The binder covers a patch of TusB, a sulfurtransferase complex subunit from Methylococcus, where loops and a short piece of strand lie between helices. The surface mixes charged side chains with leucine, valine and exposed backbone. The binder is a nanobody, with residues numbered sequentially along each chain rather than by an antibody scheme. All structures and outcomes here were computed by a structure prediction model, and none was tested experimentally.

Target sequence: MSVLHLVNASPFESAALSRCLARAGEGDAVLLLENGVYGALAGCRFSDEVAAAATRLDIRVLAPDLDARGLCASNLLQSLDRVGYDGFVELAVRHELSLTWT

Starting nanobody: QVQLQESGGGLVQPGGSLRLSCAASGLNVSFYTLSWVRQAPGEGREWVSDIRWSDSSTFYADSVKGRFTIARDNVKNTLYLLMDSLKSDDTAVYYCARRAHYDGNTRSDLYHWGQGTQVTVSS

Backbone model:
């Protein structure tokens, strides 16, 4: 059974991302959305943890939520692909369950 | 930190076959849309094939359809291009790259280009 993990809280304000990465397993995907998109930043305290996790987990970031916050590609970890709403739908249909981390 | 390294090119006669490899480090080949692109001497880059991140669907340029096969091996973290029925027009440097998707099926940006491997088809 595969899980889509939705992280909607900023790593600057919540342990949601760290908790999610500790629990997510093989075959799972992680989508960073809403304030969770701050987890995709490069050069932050959490960035090495996220980059390491991206080698074992499919981690993506929702582009509309990045755009709403003025975050551009140069600010972000290169290993995380951006997705639009179509990509979000593709993730949702590929996974049997979703969990939200706040 | 991400590296893609192409290999498997060489000299082959028309009608021959080759298998190109693209070994990845710092990137899991199963998480991304990956592409083969080629560049013949004095010409622009030509898209050859994609394997889609979401469902592993494969796509081919008309010039190679039916002759080339893209595949990936998640255990070896390697992308392949199996080339059959090679023609002189297939002579090029072949590159692998990651294709970013944004807002659906757009095939716009390519990242993490490898150094390329030369394929030469001549009699």
């Amino acid at each position: 059974m595969s899980v889509l993990h939705l992280v909607n809280a900023s790593p600057f304000e919540s342990a949601a991302l760290s908790r999610c990465l500790a629990r997510a397993g093989e075959g799972d995907a992680v989508l960073l959305l809403e304030n969770g998109v701050y987890g995709a930043l490069a050069g932050c305290r959490f960035s090495d943890e996220v980059a390491a996790a991206a080698t074992r987990l499919d981690i993506r970031v929702l582009a509309p939520d990045l755009d709403a916050r003025g975050l551009c590609a140069s600010n972000l970890l290169q290993s995380l692909d951006r997705v639009g709403y179509d990509g979000f739908v593709e993730l949702a249909v590929r996974h049997e369950l979703s969990l939200t981390w706040t | 930190q991400v590296q893609l390294q192409e290999s498997g090119g060489g000299l082959v006669q028309p009608g021959g076959s080759l298998r190109l490899s693209c070994a990845a480090s710092g990137l899991n080949v199963s998480f991304y849309t990956l592409s083969w692109v080629r560049q013949a001497p004095g010409e622009g880059r030509e898209w050859v094939s994609d394997i889609r991140w979401s469902d592993s669907s494969t796509f081919y340029a008309d010039s190679v359809k039916g002759r080339f096969t893209i595949a990936r091996d998640n255990v070896k973290n390697t992308l392949y291009l199996l080339m059959d029925s090679l023609k002189s027009d297939d002579t090029a440097v072949y590159y692998c790259a990651r294709r970013a998707h944004y807002d659906g099926n757009t095939r716009s940006d390519l990242y993490h280009w490898g150094q390329g491997t030369q394929v030469t088809v001549s009699s």

At the start, Phe31 in the binder's first recognition loop, CDR1, lay against target Arg56, Leu57 and Asp58, while its neighbor Tyr32 met target Ser79 and Asp81. From CDR2, Trp53 and Ser54 covered the helix bearing target Glu90. CDR3 contributed Arg98, Tyr102 and His112. Each round made substitutions in the working design, the best binder so far, and was judged against it.

## Round 1: Arg52Gln and Arg98Lys

Arg52Gln in CDR2 and Arg98Lys in CDR3 were together predicted to weaken binding greatly. Binder Arg52 had only grazed target Glu90, whereas Arg98 had formed a salt bridge with target Asp81 and a hydrogen bond to the backbone of target Gln78. The variant could not be placed reliably, and the two effects could not be separated.

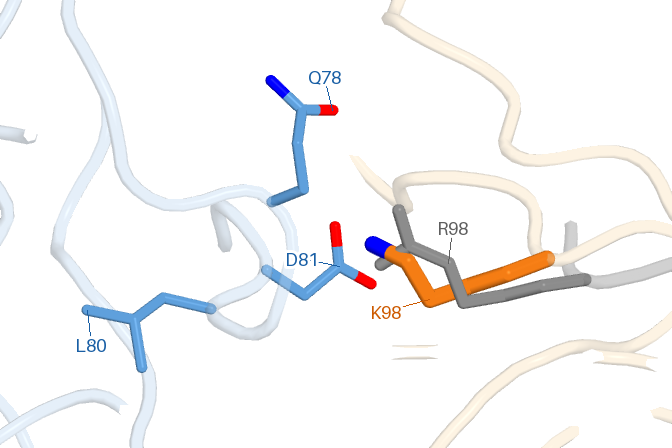
Arg98Lys, with the old side chain in gray, the new one in orange, and target Gln78, Leu80 and Asp81 in blue. In every panel, a dashed line is a polar contact in that particular model; only those that persist from model to model count as bonds in the text.

## Round 2: Arg98Lys

Alone, Arg98Lys was predicted to impair binding, and its pose was uncertain. Lysine keeps the positive charge, but its single amine probably cannot serve both target Asp81 and the Gln78 backbone as arginine's broad guanidinium group did.

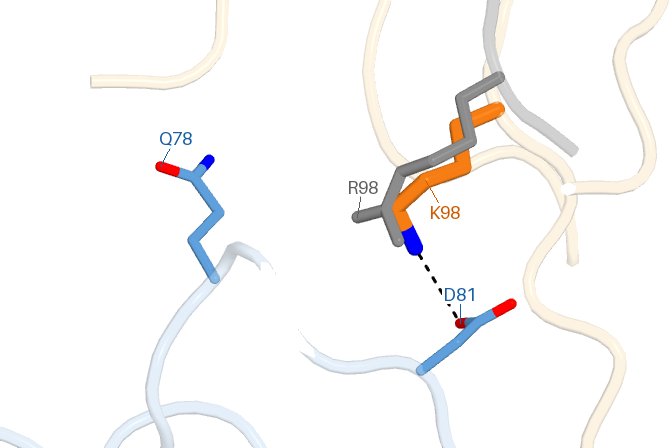
Arg98Lys beside target Gln78 and Asp81.

## Round 3: Phe31Tyr

The predicted effect of Phe31Tyr in CDR1 was strongly negative. The phenyl ring had rested on target Arg56, Leu57 and Asp58, and the variant had no dependable pose. The added hydroxyl may have been costly to bury there without a hydrogen-bond partner.

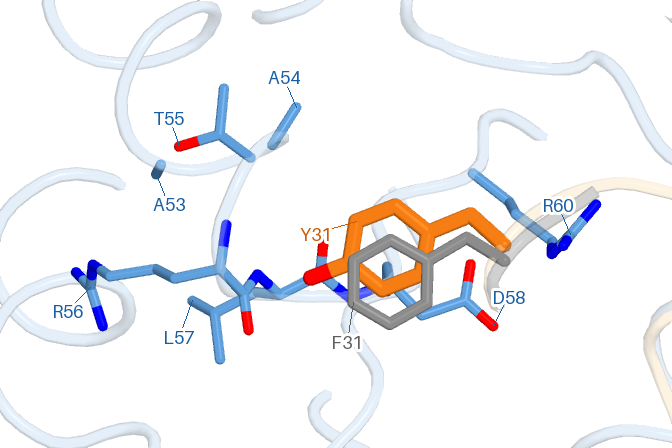
Phe31Tyr laid onto the earlier design's pose, near target Arg56, Leu57, Asp58 and Arg60.

## Round 4: Arg98Asn

With Arg98Asn, the nanobody was predicted to bind far more weakly. No trustworthy complex emerged. Asparagine is neutral and much shorter than arginine, so it could not keep the salt bridge to target Asp81 and probably fell short of the Gln78 backbone too.

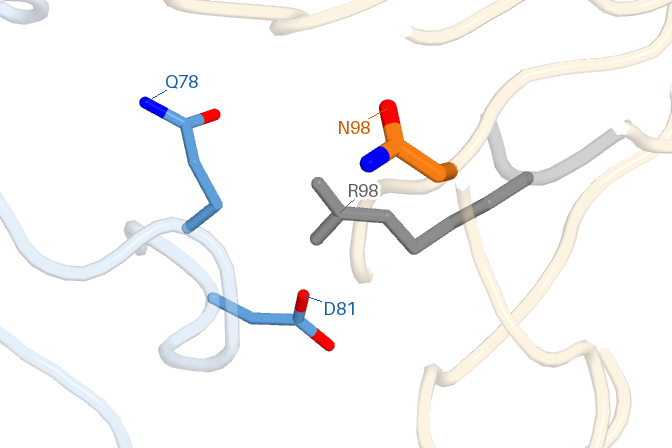
Arg98Asn with target Gln78 and Asp81.

## Round 5: Leu27Phe and His101Glu

Pairing Leu27Phe in CDR1 with His101Glu in CDR3 was predicted to be very harmful. Binder Leu27 had made no consistent target contact, and His101 had only brushed target Arg82 and Val83. Such sparse contacts do not explain the result, and the variant's placement was unresolved. The starting nanobody remained the working design.

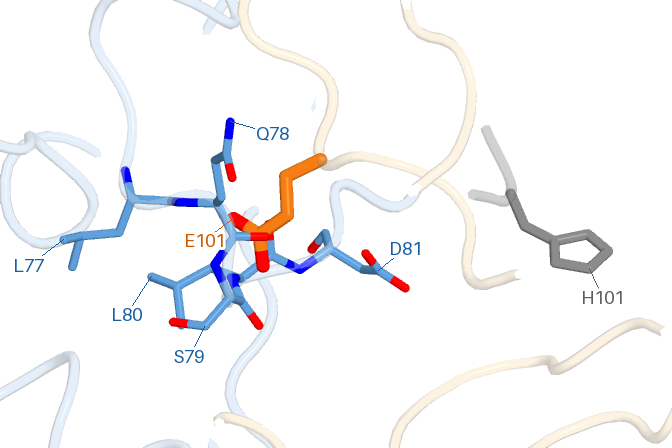
His101Glu overlaid on the earlier design's pose, with target Leu77 through Asp81.

## Round 6: His101Tyr

His101Tyr was predicted to strengthen binding. Where histidine had skimmed target Arg82 and Val83, tyrosine settled against Val83. That closer fit with a nonpolar side chain may have outweighed the loss of a hydrogen bond between binder Tyr102 and target Asp67. The variant became the working design.

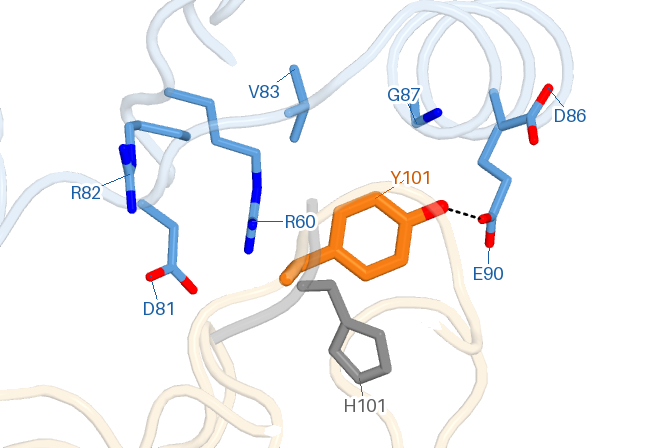
His101Tyr among target residues including Arg60, Arg82 and Val83.

## Round 7: Asp55Ile and Arg98Lys

Asp55Ile in CDR2, combined with Arg98Lys, was predicted to impair binding severely. Binder Asp55 had been in marginal contact with target Arg94, and the variant found no clear position on TusB. Disturbing the arginine's bonds to target Gln78 and Asp81 probably contributed, as in round 2, but the isoleucine's share is unknown.

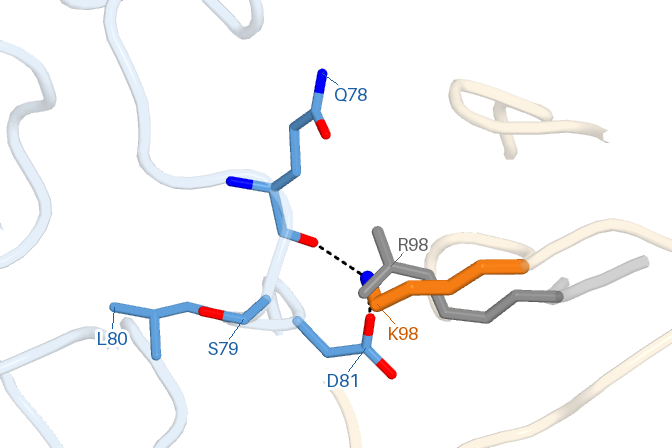
Arg98Lys next to target Gln78, Ser79, Leu80 and Asp81.

## Round 8: Tyr111Glu

Tyr111Glu in CDR3 was predicted to weaken binding sharply and was not kept. The tyrosine had no persistent target contact and the variant could not be positioned with confidence, so the contacts offer no explanation.

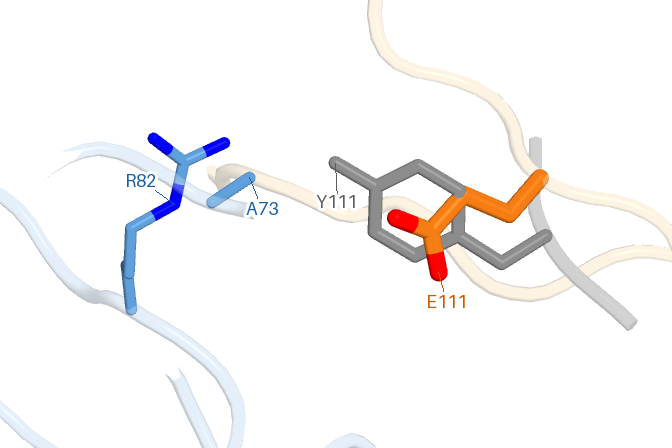
Tyr111Glu with target Ala73 and Arg82.

## Round 9: Tyr32His and Asp109Glu

Tyr32His in CDR1 and Asp109Glu in CDR3 were jointly predicted to improve binding. Binder Tyr32 had touched target Ser79 and Asp81 and hydrogen-bonded to the Ser79 backbone; histidine stayed against Asp81 and bonded to it instead. Binder Asp109 had lacked a regular partner, while glutamate, one carbon longer, formed a salt bridge with target Arg82.

Elsewhere, binder Val2 came to rest on target Gln78 and Ser79, and binder Asn28 gained a hydrogen bond to the backbone of target Thr55. Neither substitution could be credited alone, and both entered the working design.

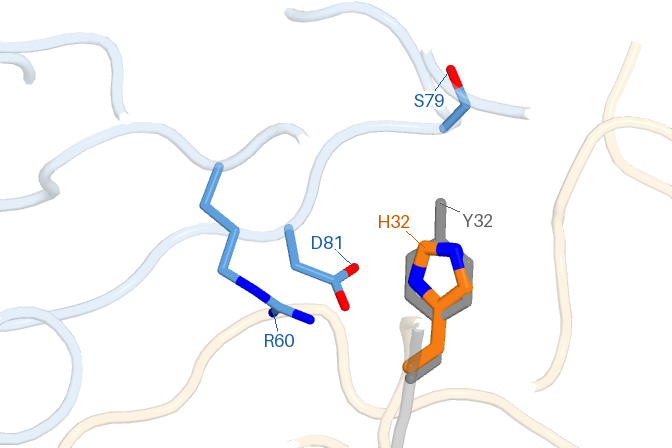
Tyr32His near target Arg60, Ser79 and Asp81.

## Round 10: Asn28Phe

For Asn28Phe in CDR1, the predicted effect was large and negative. Asparagine had sat against target Thr55 and bonded to its backbone, whereas the variant had no settled pose. A phenyl ring cannot make that bond and may also have been too bulky.

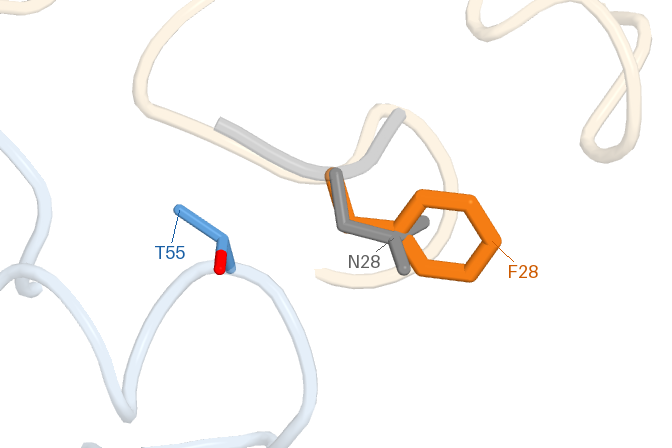
Asn28Phe beside target Thr55.

## Round 11: Tyr101Ser

Tyr101Ser was predicted to leave binding about the same. Tyrosine had lain against target Ala63, Arg82 and Val83, while serine hydrogen-bonded to target Arg60. Binder Trp53 gained contact with target Val83 and Gly87, and binder Tyr102 with Val83, but binder Val2, His32 and His112 each lost some packing. These shifts apparently balanced out, suggesting that a ring was not essential here. The working design kept tyrosine.

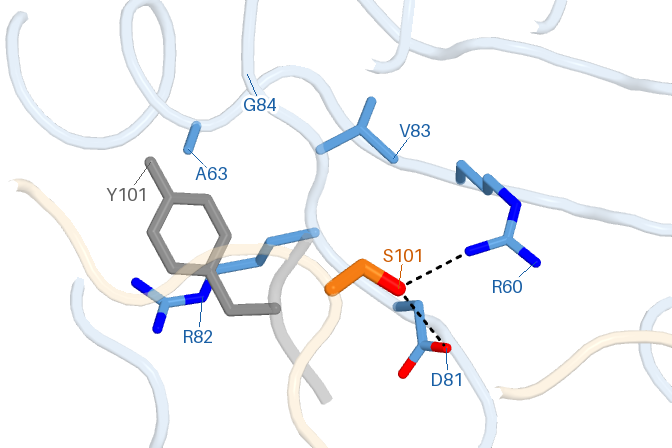
Tyr101Ser with target Arg60, Ala63, Arg82 and Val83.

## Round 12: Glu109Val

The Glu109Val variant was predicted to bind more weakly. The salt bridge to target Arg82 disappeared, and the short, nonpolar valine made no lasting contact in its place. This suggests that the glutamate's charge pairing mattered, without settling what histidine had added in round 9.

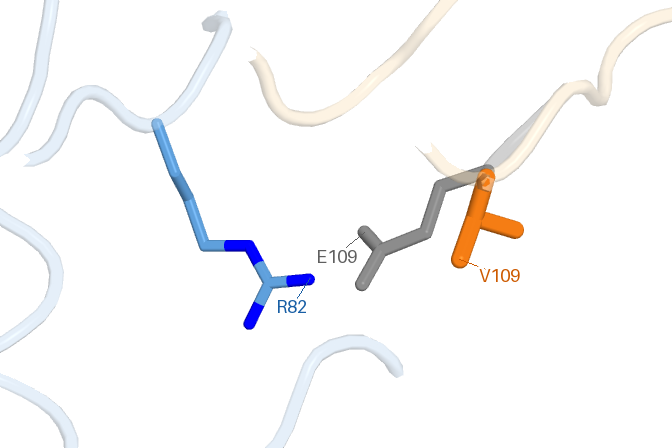
Glu109Val and target Arg82.

## Round 13: Phe31Trp

Phe31Trp was predicted to be harmful. Tryptophan retained the contacts with target Arg56, Leu57 and Asp58 and the backbone hydrogen bond to Arg60, and also reached target Thr55. However, binder Asn28 lost its hold on Thr55, and binder Val2 left target Gln78. The larger ring seems to have gained surface at the expense of other binder residues.

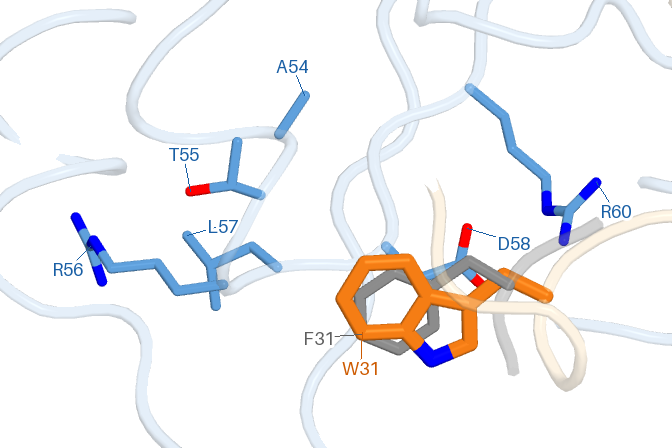
Phe31Trp against target Thr55, Arg56, Leu57 and Asp58.

## Round 14: Leu27Glu

Leu27Glu was predicted to weaken binding greatly. The leucine had made only glancing contact with target Thr55, too little to explain the result, and the variant's pose was unreliable. One possibility is that leucine supported the shape of CDR1 from within.

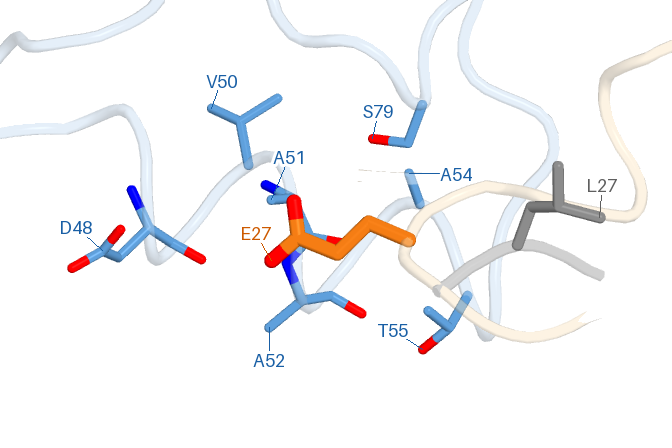
Leu27Glu laid onto the earlier design's pose, near target Asp48, Ala51, Ala54 and Thr55.

## Round 15: Ser54Leu

Ser54Leu in CDR2 was predicted to be harmless but brought no clear gain. Serine had hydrogen-bonded to target Glu90 and, through its backbone, to target Arg94; leucine leaned on both residues instead. Binder Trp53 meanwhile traded contact with target Glu90 for Asp58. Packing appears to have compensated for the polar bonds, and serine stayed in the working design.

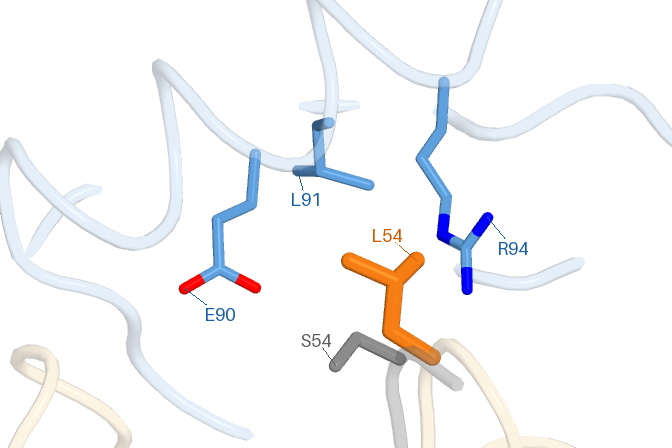
Ser54Leu beside target Glu90, Leu91 and Arg94.

## Round 16: Phe31Tyr and Glu109Phe

Together, Phe31Tyr and Glu109Phe had a strongly negative predicted effect. One altered the ring lying on target Arg56 through Asp58, and the other removed the charge paired with target Arg82. No credible pose remained. Rounds 3 and 12 suggest that either could have contributed.

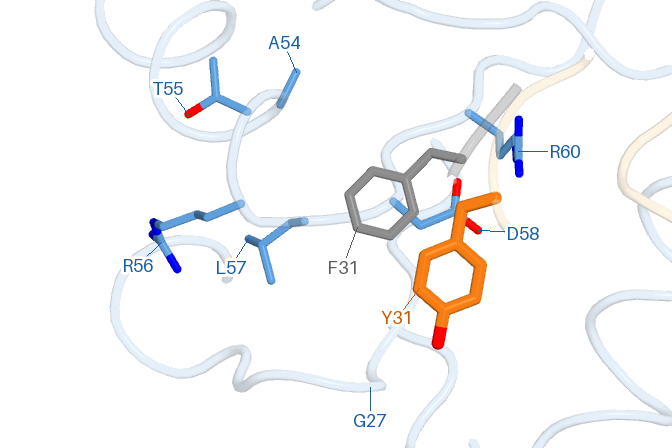
Phe31Tyr with target Arg56, Leu57, Asp58 and Arg60.

## Round 17: Tyr111Glu

Tried on the current working design, Tyr111Glu was predicted to strengthen binding and was kept. Tyrosine had only lightly touched target Ala73 and Arg82, whereas glutamate formed a salt bridge with Arg82. The same substitution had been predicted to be very harmful in round 8, before Tyr32His and Asp109Glu. That pair may have seated the binder so that the new carboxylate could reach the arginine.

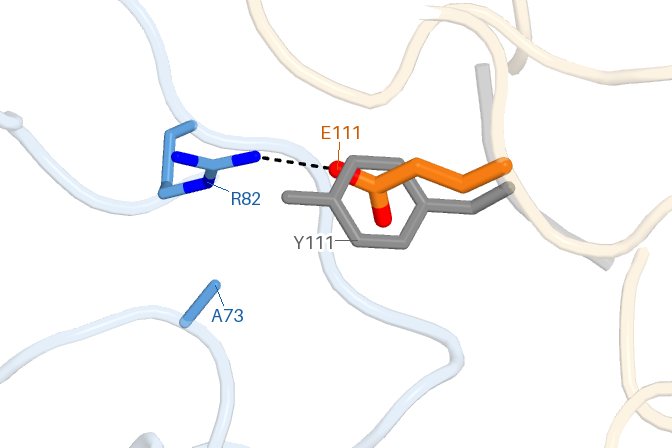
Tyr111Glu near target Ala73 and Arg82.

## What the predictions favor on TusB

The round 17 design ranked highest and was predicted to bind far more tightly than the start. It carried Tyr32His, His101Tyr, Asp109Glu and Tyr111Glu, and its interface was modelled with confidence.

Final nanobody: QVQLQESGGGLVQPGGSLRLSCAASGLNVSFHTLSWVRQAPGEGREWVSDIRWSDSSTFYADSVKGRFTIARDNVKNTLYLLMDSLKSDDTAVYYCARRAYYDGNTRSELEHWGQGTQVTVSS

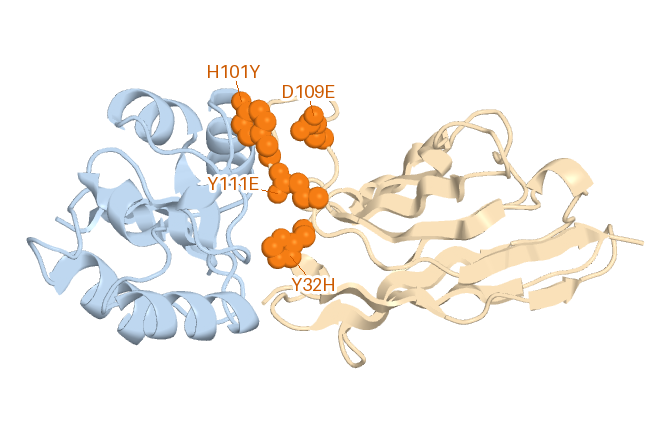
The whole final complex, with the target in pale blue, the binder in pale orange and side chains that differ from the start as orange spheres.

The predictions favor a binder that complements the target loop from Gln78 to Gly84 in both charge and backbone bonding. Target Asp81 was best served by arginine at binder position 98, with binder His32 adding a hydrogen bond. Target Arg82 favored acidic partners in CDR3. Binder Glu111 held that salt bridge in the final complex and Glu109 no longer did, but Glu111 was predicted to help only with His32 and Glu109 present, so the three are best kept together. Binder Ala100 and Tyr102 also paired backbone to backbone with this loop.

In CDR1, the predictions favor phenylalanine at 31 against target Arg56 through Asp58, a small hydrogen-bonding asparagine at 28 for target Thr55, and leucine at 27. Binder Trp53 covered target Arg60 and Leu91, though no replacement was tried. There was more freedom at binder position 101, where tyrosine and serine fared alike, and at 54, which accepted serine or leucine. The changes to avoid, on these predictions, are lysine or asparagine at 98, a hydroxylated or larger ring at 31, a bulky aromatic at 28, an acid at 27 and a nonpolar residue in place of glutamate at 109.